Designing an antibody against a Eubacteriaceae N-acetyltransferase

The target, an N-acetyltransferase from Eubacteriaceae: MADIQFRPEEMRAVALDGEKVIGECKVSASGRLWLLTHTEVDPAYSGQGIAGKLVDCVVEAARARGLKIHPLCDYAQKRFAVTKAYADVAK

The starting antibody Fv, with heavy chain (HC) and light chain (LC) each numbered sequentially: VH: EVQLVQSGAEVKKPGSSVKVSCKASGYDFNLKTTNWVRQAPGQGLEWMGEILPILDKTFYAQKFQGRVTITADKSTSTAYMELSSLRSEDTAVYYCARFVYDEAPPDNGDYWGQGTTVTVSS VL: DIQMTQSPSSLSASVGDRVTITCRISENAGKFVAWYQQKPGKAPKLLIYAATNLADGVPSRFSGSGSGTDFTLTISSLQPEDFATYYCQHFGDYSSTFGQGTKLEIK

In silico complex, binder last:
């Protein structure tokens, strides 16, 4: 079971297997908007819903800060298009 | 090293236009908002507008709507501000800037260009 | 439209004094407020971001407080290099606004 954390000092969510980073979701701050630039999961861990959990983590971090998100990377664009729960931070 | 370098001083006649450039280096210009701020002699700071180059998205202060055009050239990492129908009241120092908007980013420093003096006189 | 009122507009003080400058915003700004120092002939320099956070390289005698509509910059013990003009700035969704400025002069 991967541990998902938002690291504000790195502007990314990370998925951890012990000490090993096995996935990430990166943002870039641009005004009161976070640009979601990259989502990646180690192929050895694919099919476990980790990419979705990483995006969820970034969404919660932006929500807590009163910020909006614009998805730039392919995975995030698709996930935002189908996830109604993101409507409050989607921009 | 982050830098914003602006074009040189300009002297303009009333009714003309001015276009000031702002070349960014040391960061991903396309992913950061570039802002324009002016300051008339002895006066305060006035925000004019902003551009986010990757989205080609601009917003203007209401006072300048219709007279200001902000653009960006993504390939040269350069923002431009054009102010038309110049008046003597437009005499000011014009700055480009990158602001810090929230509490968390290690690579989200505040940066200002050196300023461009525009003098509008007959 | 967002109104910002910065006070006082000018202030005379001595080295060692505690100085307080306020900024009131006509809507709830959350924590989307910054404070700047500007010396003549220079671009503004960031002091405080997100209402309360000290920018890198800024002395600890500077502090910011507030949330919502009322914001304060405090200088706990003035130094000679602190005589300058100070601005608050609010970041809205599609706009930004500066306060009118506070000129801090040596007494």
């Amino acid at each position: 079971m991967a541990d998902i954390q938002f690291r504000p000092e790195e502007m990314r969510a990370v998925a951890l297997d012990g000490e090993k980073v096995i996935g990430e979701c990166k943002v870039s701050a641009s005004g009161r908007l976070w640009l979601l630039t990259h989502t990646e999961v180690d192929p050895a861990y694919s099919g476990q819903g980790i990419a979705g959990k990483l995006v969820d983590c970034v969404v919660e971090a932006a929500r807590a800060r009163g910020l909006k998100i614009h998805p730039l990377c392919d995975y995030a664009q698709k996930r935002f298009a189908v996830t109604k729960a993101y409507a409050d931070v989607a921009k | 090293e982050v830098q914003l370098v602006q074009s040189g001083a300009e002297v303009k006649k009333p009714g003309s236009s001015v276009k000031v450039s702002c070349k960014a280096s040391g960061y991903d210009f396309n992913l950061k908002t570039t802002n324009w701020v002016r300051q008339a002699p002895g006066q305060g700071l006035e925000w004019m507008g902003e551009i986010l180059p990757i989205l080609d998205k601009t917003f203007y202060a209401q006072k300048f709507q219709g007279r200001v055009t902000i653009t960006a050239d993504k390939s040269t990492s350069t923002a431009y501000m054009e102010l038309s129908s110049l008046r003597s009241e437009d005499t000011a120092v014009y700055y480009c800037a990158r602001f810090v908007y929230d509490e968390a980013p290690p690579d989200n420093g505040d940066y200002w260009g050196q300023g461009t003096t525009v003098t509008v006189s007959s | 439209d967002i109104q910002m009122t910065q006070s006082p507009s000018s202030l005379s003080a001595s080295v060692g004094d505690r100085v307080t400058i306020t900024c009131r915003i006509s809507e709830n700004a959350g924590k989307f407020v910054a404070w700047y120092q500007q010396k003549p002939g220079k671009a503004p320099k960031l002091l405080i971001y997100a209402a309360t956070n000290l920018a890198d390289g800024v002395p600890s005698r500077f502090s910011g407080s507030g949330s919502g509509t009322d914001f304060t910059l405090t200088i706990s013990s003035l130094q000679p290099e602190d005589f300058a003009t100070y601005y608050c700035q609010h970041f809205g969704d599609y706009s930004s606004t500066f306060g009118q400025g506070t000129k801090l002069e040596i007494k």

All structures and binding outcomes here are computed predictions, with no affinity measurements behind them.

In round 1, what does HC Thr33Asn + LC Phe91Tyr + LC Gly92Ala do to the starting design, the first reference?

Prediction: It is predicted to bind more weakly. HC Asn33 in CDR-H1 hydrogen-bonds to target Ser30, which threonine only grazed, but HC Leu31 loses its backbone bond there. In CDR-L3, both new residues lose touch with target Arg32, including the backbone hydrogen bond from LC Phe91.

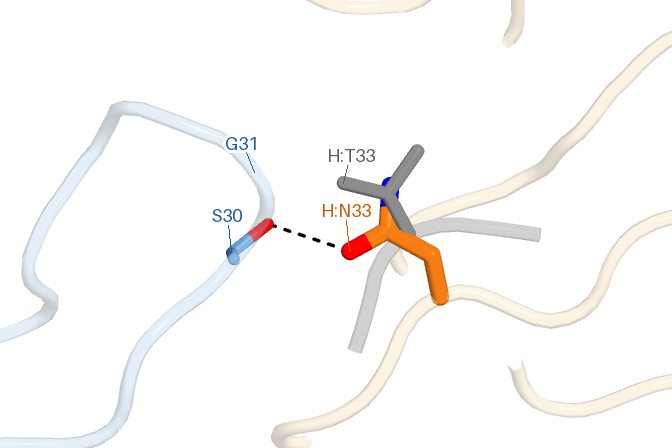
HC Thr33Asn beside target Ser30 and Gly31, with the old side chain gray, the new one orange and target residues blue. Dashes in these pictures mark polar contacts in a single prediction; a bond that most other predictions lack is treated as absent in the text.

How does HC Leu55Arg + HC Asp102Trp fare in round 2?

Prediction: This pair is predicted to bind more weakly. HC Arg55 in CDR-H2 rests against target His70, as leucine did. In CDR-H3, HC Trp102 trades aspartate's hydrogen bond to target Trp34 and contact with Leu67 for packing on Arg65. A new salt bridge from HC Glu103 to target Arg65 apparently cannot compensate.

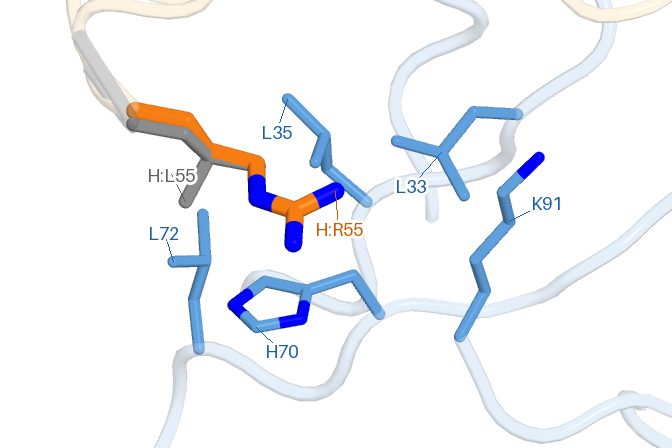
HC Leu55Arg with target Leu35, His70 and Leu72.

What comes of HC Tyr101Phe + LC Asp93Pro in round 3?

Prediction: The variant is predicted to bind much more weakly. HC Phe101 in CDR-H3 keeps tyrosine's contact with target Gly31 and adds Ser30. Proline removes the salt bridge from LC Asp93 to target Arg32 and may also constrain CDR-L3.

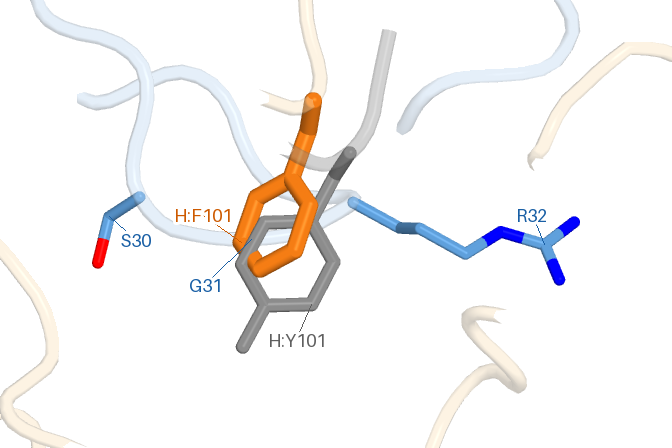
HC Tyr101Phe with target Ser30, Gly31 and Arg32.

Round 4 tries HC Thr33Asp + LC Tyr94Asp. What happens?

Prediction: Predicted binding is about the same, so the reference stays. LC Asp94 in CDR-L3 replaces tyrosine's packing and hydrogen bond at target Lys91 with a salt bridge. HC Asp33 gains a backbone hydrogen bond to target Ser30 while HC Leu31 loses its own. Gains and losses may cancel.

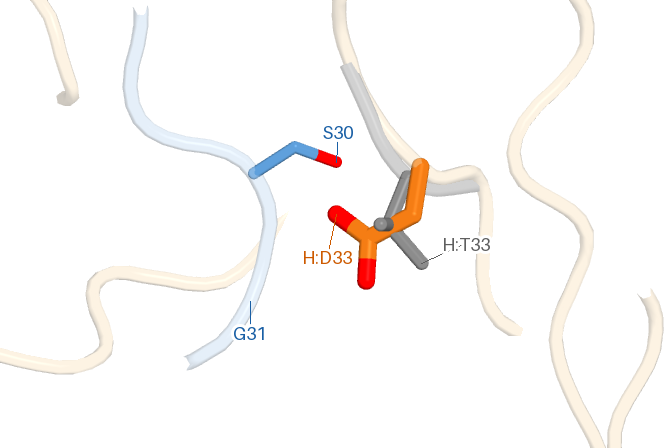
HC Thr33Asp near target Ser30 and Gly31.

What about HC Pro106Ile + LC Phe32Gly + LC Phe91Leu in round 5?

Prediction: This combination is predicted to bind far more weakly. In CDR-H3, HC Ile106 contacts target Glu10 and Met11, whereas proline touched Glu9. Glycine strips CDR-L1 of the ring lying against target Arg32 and Leu67. LC Leu91 loses the backbone bond to target Arg32, and the LC Asp93 salt bridge goes too, leaving that arginine poorly supported.

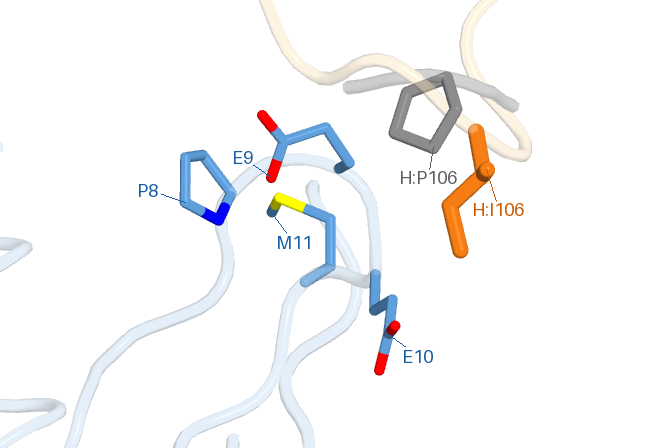
HC Pro106Ile alongside target Glu9, Glu10 and Met11.

What is the effect of HC Lys32Arg + HC Tyr101Trp in round 6?

Prediction: The design is predicted to bind much more weakly. HC Arg32 in CDR-H1 preserves lysine's hydrogen bond to the target Ala29 backbone. HC Trp101 spreads from target Gly31 across Ala29 to Arg32 and Leu67, adding a hydrogen bond, while HC Asp102 leaves Leu67. These mostly richer contacts do not explain the drop.

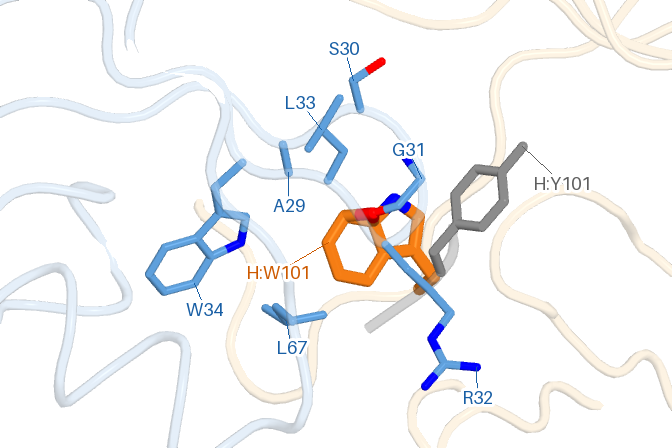
HC Tyr101Trp with target Ala29 through Trp34, and Leu67.

Where does LC Asp93Glu + LC Tyr94Asp lead in round 7?

Prediction: It is predicted to bind more tightly and becomes the reference. LC Glu93 gives up the salt bridge to target Arg32 and only brushes Arg32, Lys68 and Lys91. LC Asp94 again pairs with target Lys91. Two acids plausibly suit this positively charged patch, though neither mutation is tested alone.

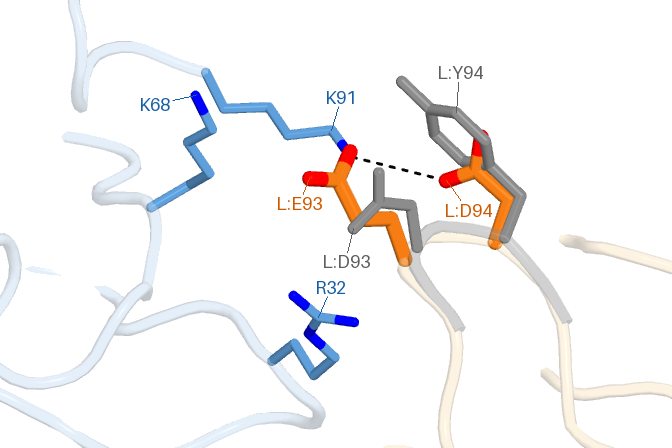
LC Asp93Glu + LC Tyr94Asp with target Arg32, Lys68 and Lys91.

In round 8, what follows from HC Asp102Leu + HC Asn108Asp?

Prediction: The pair is predicted to bind more tightly and is carried forward. HC Asp102 only skims the target in the round 7 design, whereas leucine settles against target Arg65 and Leu67, probably suiting their hydrocarbon portions. HC Glu103 gains contact with target Met11 and a salt bridge to Arg65. HC residue 108, further along CDR-H3, makes no lasting contact in either form.

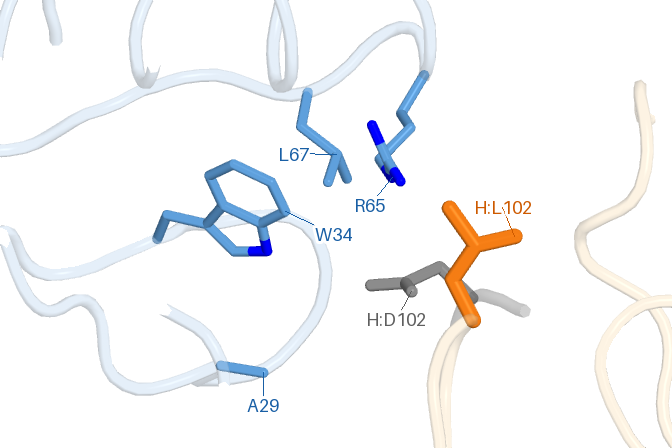
HC Asp102Leu with target Trp34, Arg65 and Leu67.

How does round 9, HC Lys32Tyr + LC Phe91Ile, compare with the reference?

Prediction: It is predicted to bind far more weakly. HC Tyr32 lies against target Ser28 but loses lysine's bond to the Ala29 backbone. LC Ile91 touches target Arg32 without the former backbone bond. Trading two hydrogen bonds for nonpolar contact may be costly, even with a new bond from HC Thr33 to target Ser30.

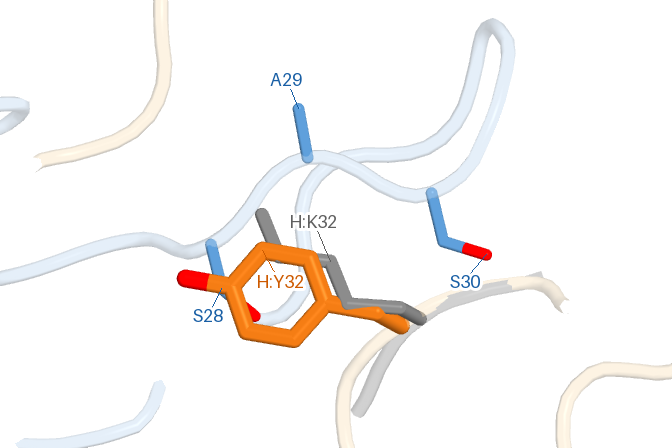
HC Lys32Tyr beside target Ser28, Ala29 and Ser30.

What does HC Ile54Met + HC Glu103Lys bring in round 10?

Prediction: The result is predicted to bind much more weakly. HC Met54 in CDR-H2 keeps isoleucine's contact with target Leu72. HC Lys103 loses the salt bridge to target Arg65 and the contact with Met11, and HC Leu102 also leaves Arg65. Putting a positive charge near that arginine is the likelier cause.

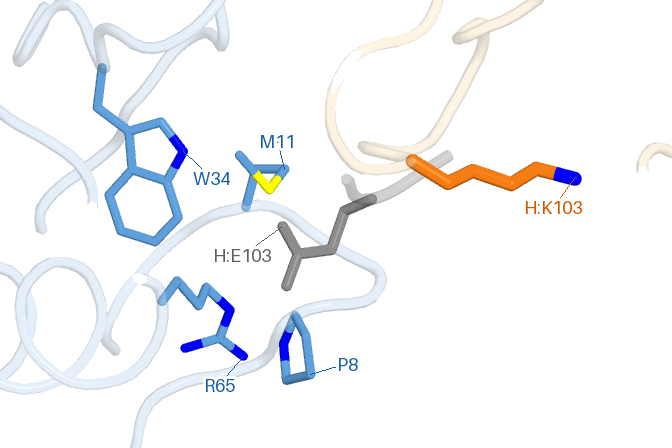
HC Glu103Lys with target Met11, Trp34 and Arg65.

Round 11 tests HC Ala104Asp + HC Asp108Asn + HC Gly109Arg. How does it do?

Prediction: This CDR-H3 variant is predicted to bind more tightly and takes over as the reference. HC Asp104 reaches target Ala29, where alanine had no stable contact, and HC Tyr101 adds packing on target Arg32. Contacts with target Leu72 from HC Ile54 and Met11 from HC Glu103 lapse. HC residues 108, now asparagine again, and 109 hold no persistent contact, so any contribution is probably indirect.

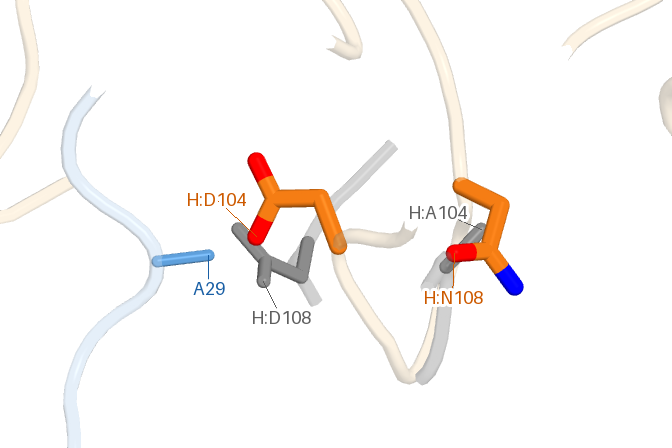
HC Ala104Asp + HC Asp108Asn with target Ala29.

What happens with HC Tyr101Trp + HC Asp104Ser + LC Phe32Gly in round 12?

Prediction: The design is predicted to bind far more weakly. HC Trp101 retains tyrosine's contacts, but HC Ser104 hardly reaches target Ala29. Glycine again removes the LC ring from target Arg32 and Leu67, and LC Phe91 loses its backbone bond, suggesting that the ring helps position the arginine.

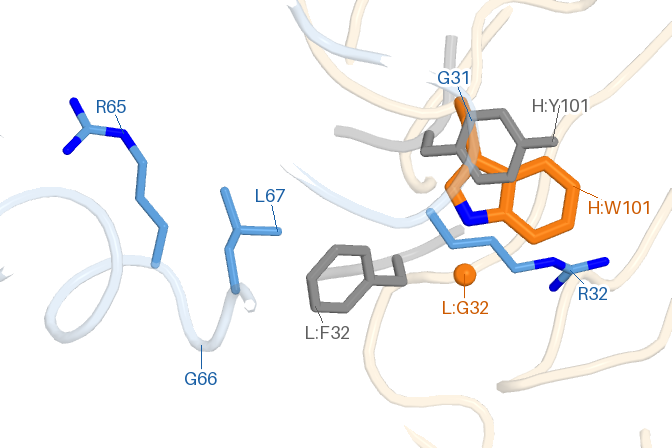
HC Tyr101Trp + LC Phe32Gly with target Gly31, Arg32, Arg65 and Leu67.

And HC Lys32His + LC Val33Leu in round 13?

Prediction: It is predicted to bind more weakly. HC His32 keeps the bond to the target Ala29 backbone, and LC residue 33 in CDR-L1 has no stable contact before or after. LC Phe32 even adds target Gly66, so the contacts leave the decline unexplained.

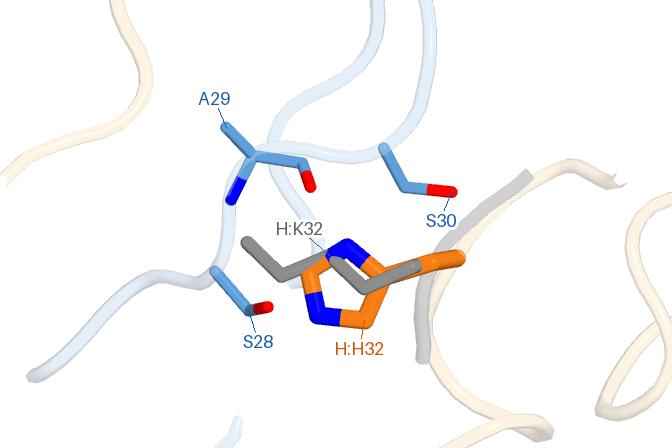
HC Lys32His near target Ser28, Ala29 and Ser30.

What does round 14 yield with HC Tyr101Ser + LC Gly92Gln?

Prediction: These mutations give a design predicted to bind much more weakly. HC Ser101 hydrogen-bonds to the target Ala29 backbone but abandons Gly31 and Arg32, probably being too small to cover that loop. HC Thr33 gains bonds to target Ser30 as HC Leu31 and Leu52 lose their contacts there. LC Gln92, like glycine, only grazes target Arg32.

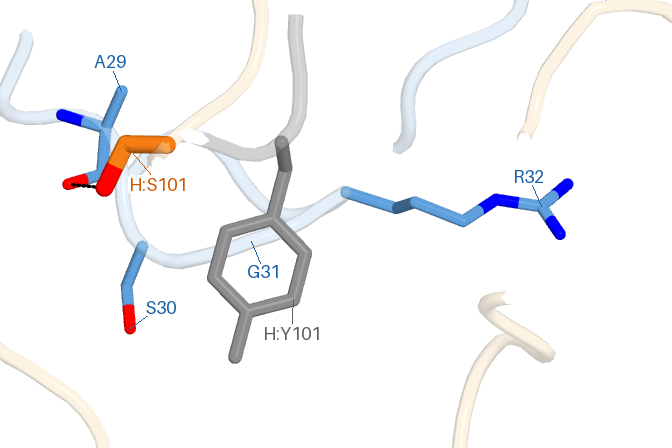
HC Tyr101Ser with target Ala29 through Arg32.

How does HC Tyr101Phe + HC Asp104Val turn out in round 15?

Prediction: The pair is predicted to bind far more weakly. HC Phe101 keeps target Gly31 but loses Arg32, HC Val104 loses target Ala29, and HC Leu102 slips off target Arg65. The tyrosine hydroxyl, the aspartate or both may help hold CDR-H3 in place.

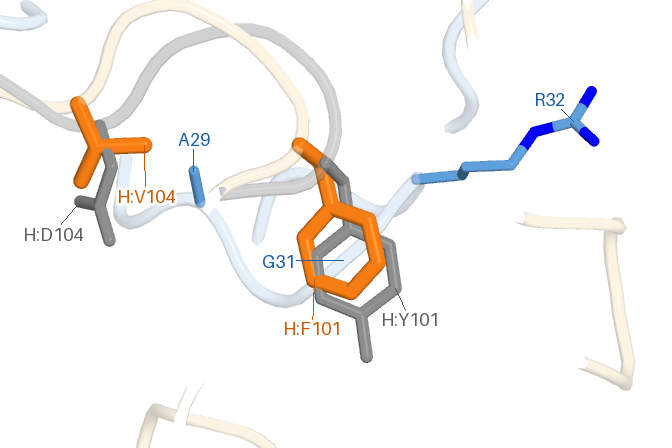
HC Tyr101Phe + HC Asp104Val with target Ala29, Gly31 and Arg32.

In round 16, what is the outcome of HC Lys32Thr + LC Phe32Gln?

Prediction: This variant is predicted to bind more weakly. The shorter HC Thr32 loses the bond to target Ala29, and LC Gln32 does not replace the ring's contacts with target Arg32 and Leu67. HC Leu31 and LC Phe91 lose backbone bonds, apparently outweighing new bonds from HC Thr33 to target Ser30.

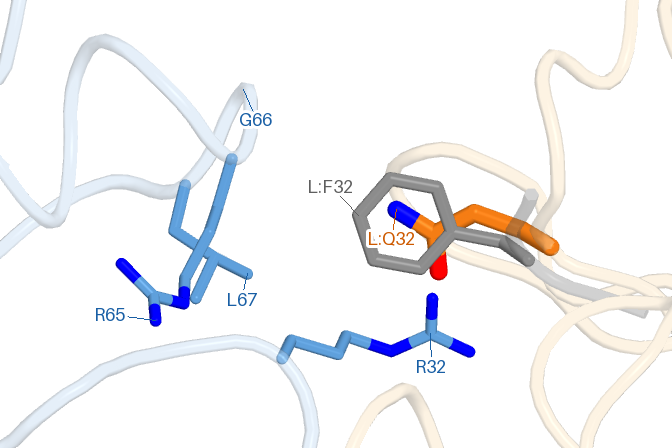
LC Phe32Gln with target Arg32, Arg65, Gly66 and Leu67.

The best design is the round 11 reference, predicted to bind much more tightly than the start, with a confidently modelled interface. It carries HC Asp102Leu + HC Ala104Asp + HC Gly109Arg + LC Asp93Glu + LC Tyr94Asp.

Its sequence: VH: EVQLVQSGAEVKKPGSSVKVSCKASGYDFNLKTTNWVRQAPGQGLEWMGEILPILDKTFYAQKFQGRVTITADKSTSTAYMELSSLRSEDTAVYYCARFVYLEDPPDNRDYWGQGTTVTVSS VL: DIQMTQSPSSLSASVGDRVTITCRISENAGKFVAWYQQKPGKAPKLLIYAATNLADGVPSRFSGSGSGTDFTLTISSLQPEDFATYYCQHFGEDSSTFGQGTKLEIK

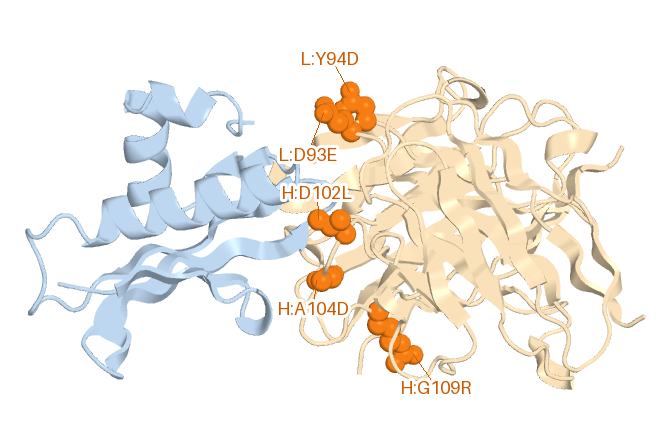
The final complex, with the target pale blue, the binder pale orange and side chains that differ from the start as orange spheres.

What does this target want from a binder?

The predictions favor aromatic rings around target Arg32, from HC Tyr101 and LC Phe32, with a backbone hydrogen bond from LC Phe91. Along target Ser28 to Ser30, they favor backbone bonding by HC Leu31, lysine at HC 32 and aspartate at HC 104. Leucines supply nonpolar packing: HC 31 and 52 on target Leu35, HC 55 on His70, and HC 102 on Arg65 and Leu67. Acids suit the target's positive charges, with HC Glu103 pairing with Arg65, LC Asp94 with Lys91, and LC Glu93 nearby.

The predictions disfavor a positive charge at HC 103 and replacing HC Lys32, HC Tyr101, LC Phe32 or LC Phe91, even conservatively. Because mutations always come in groups here, these preferences for individual positions remain inferences.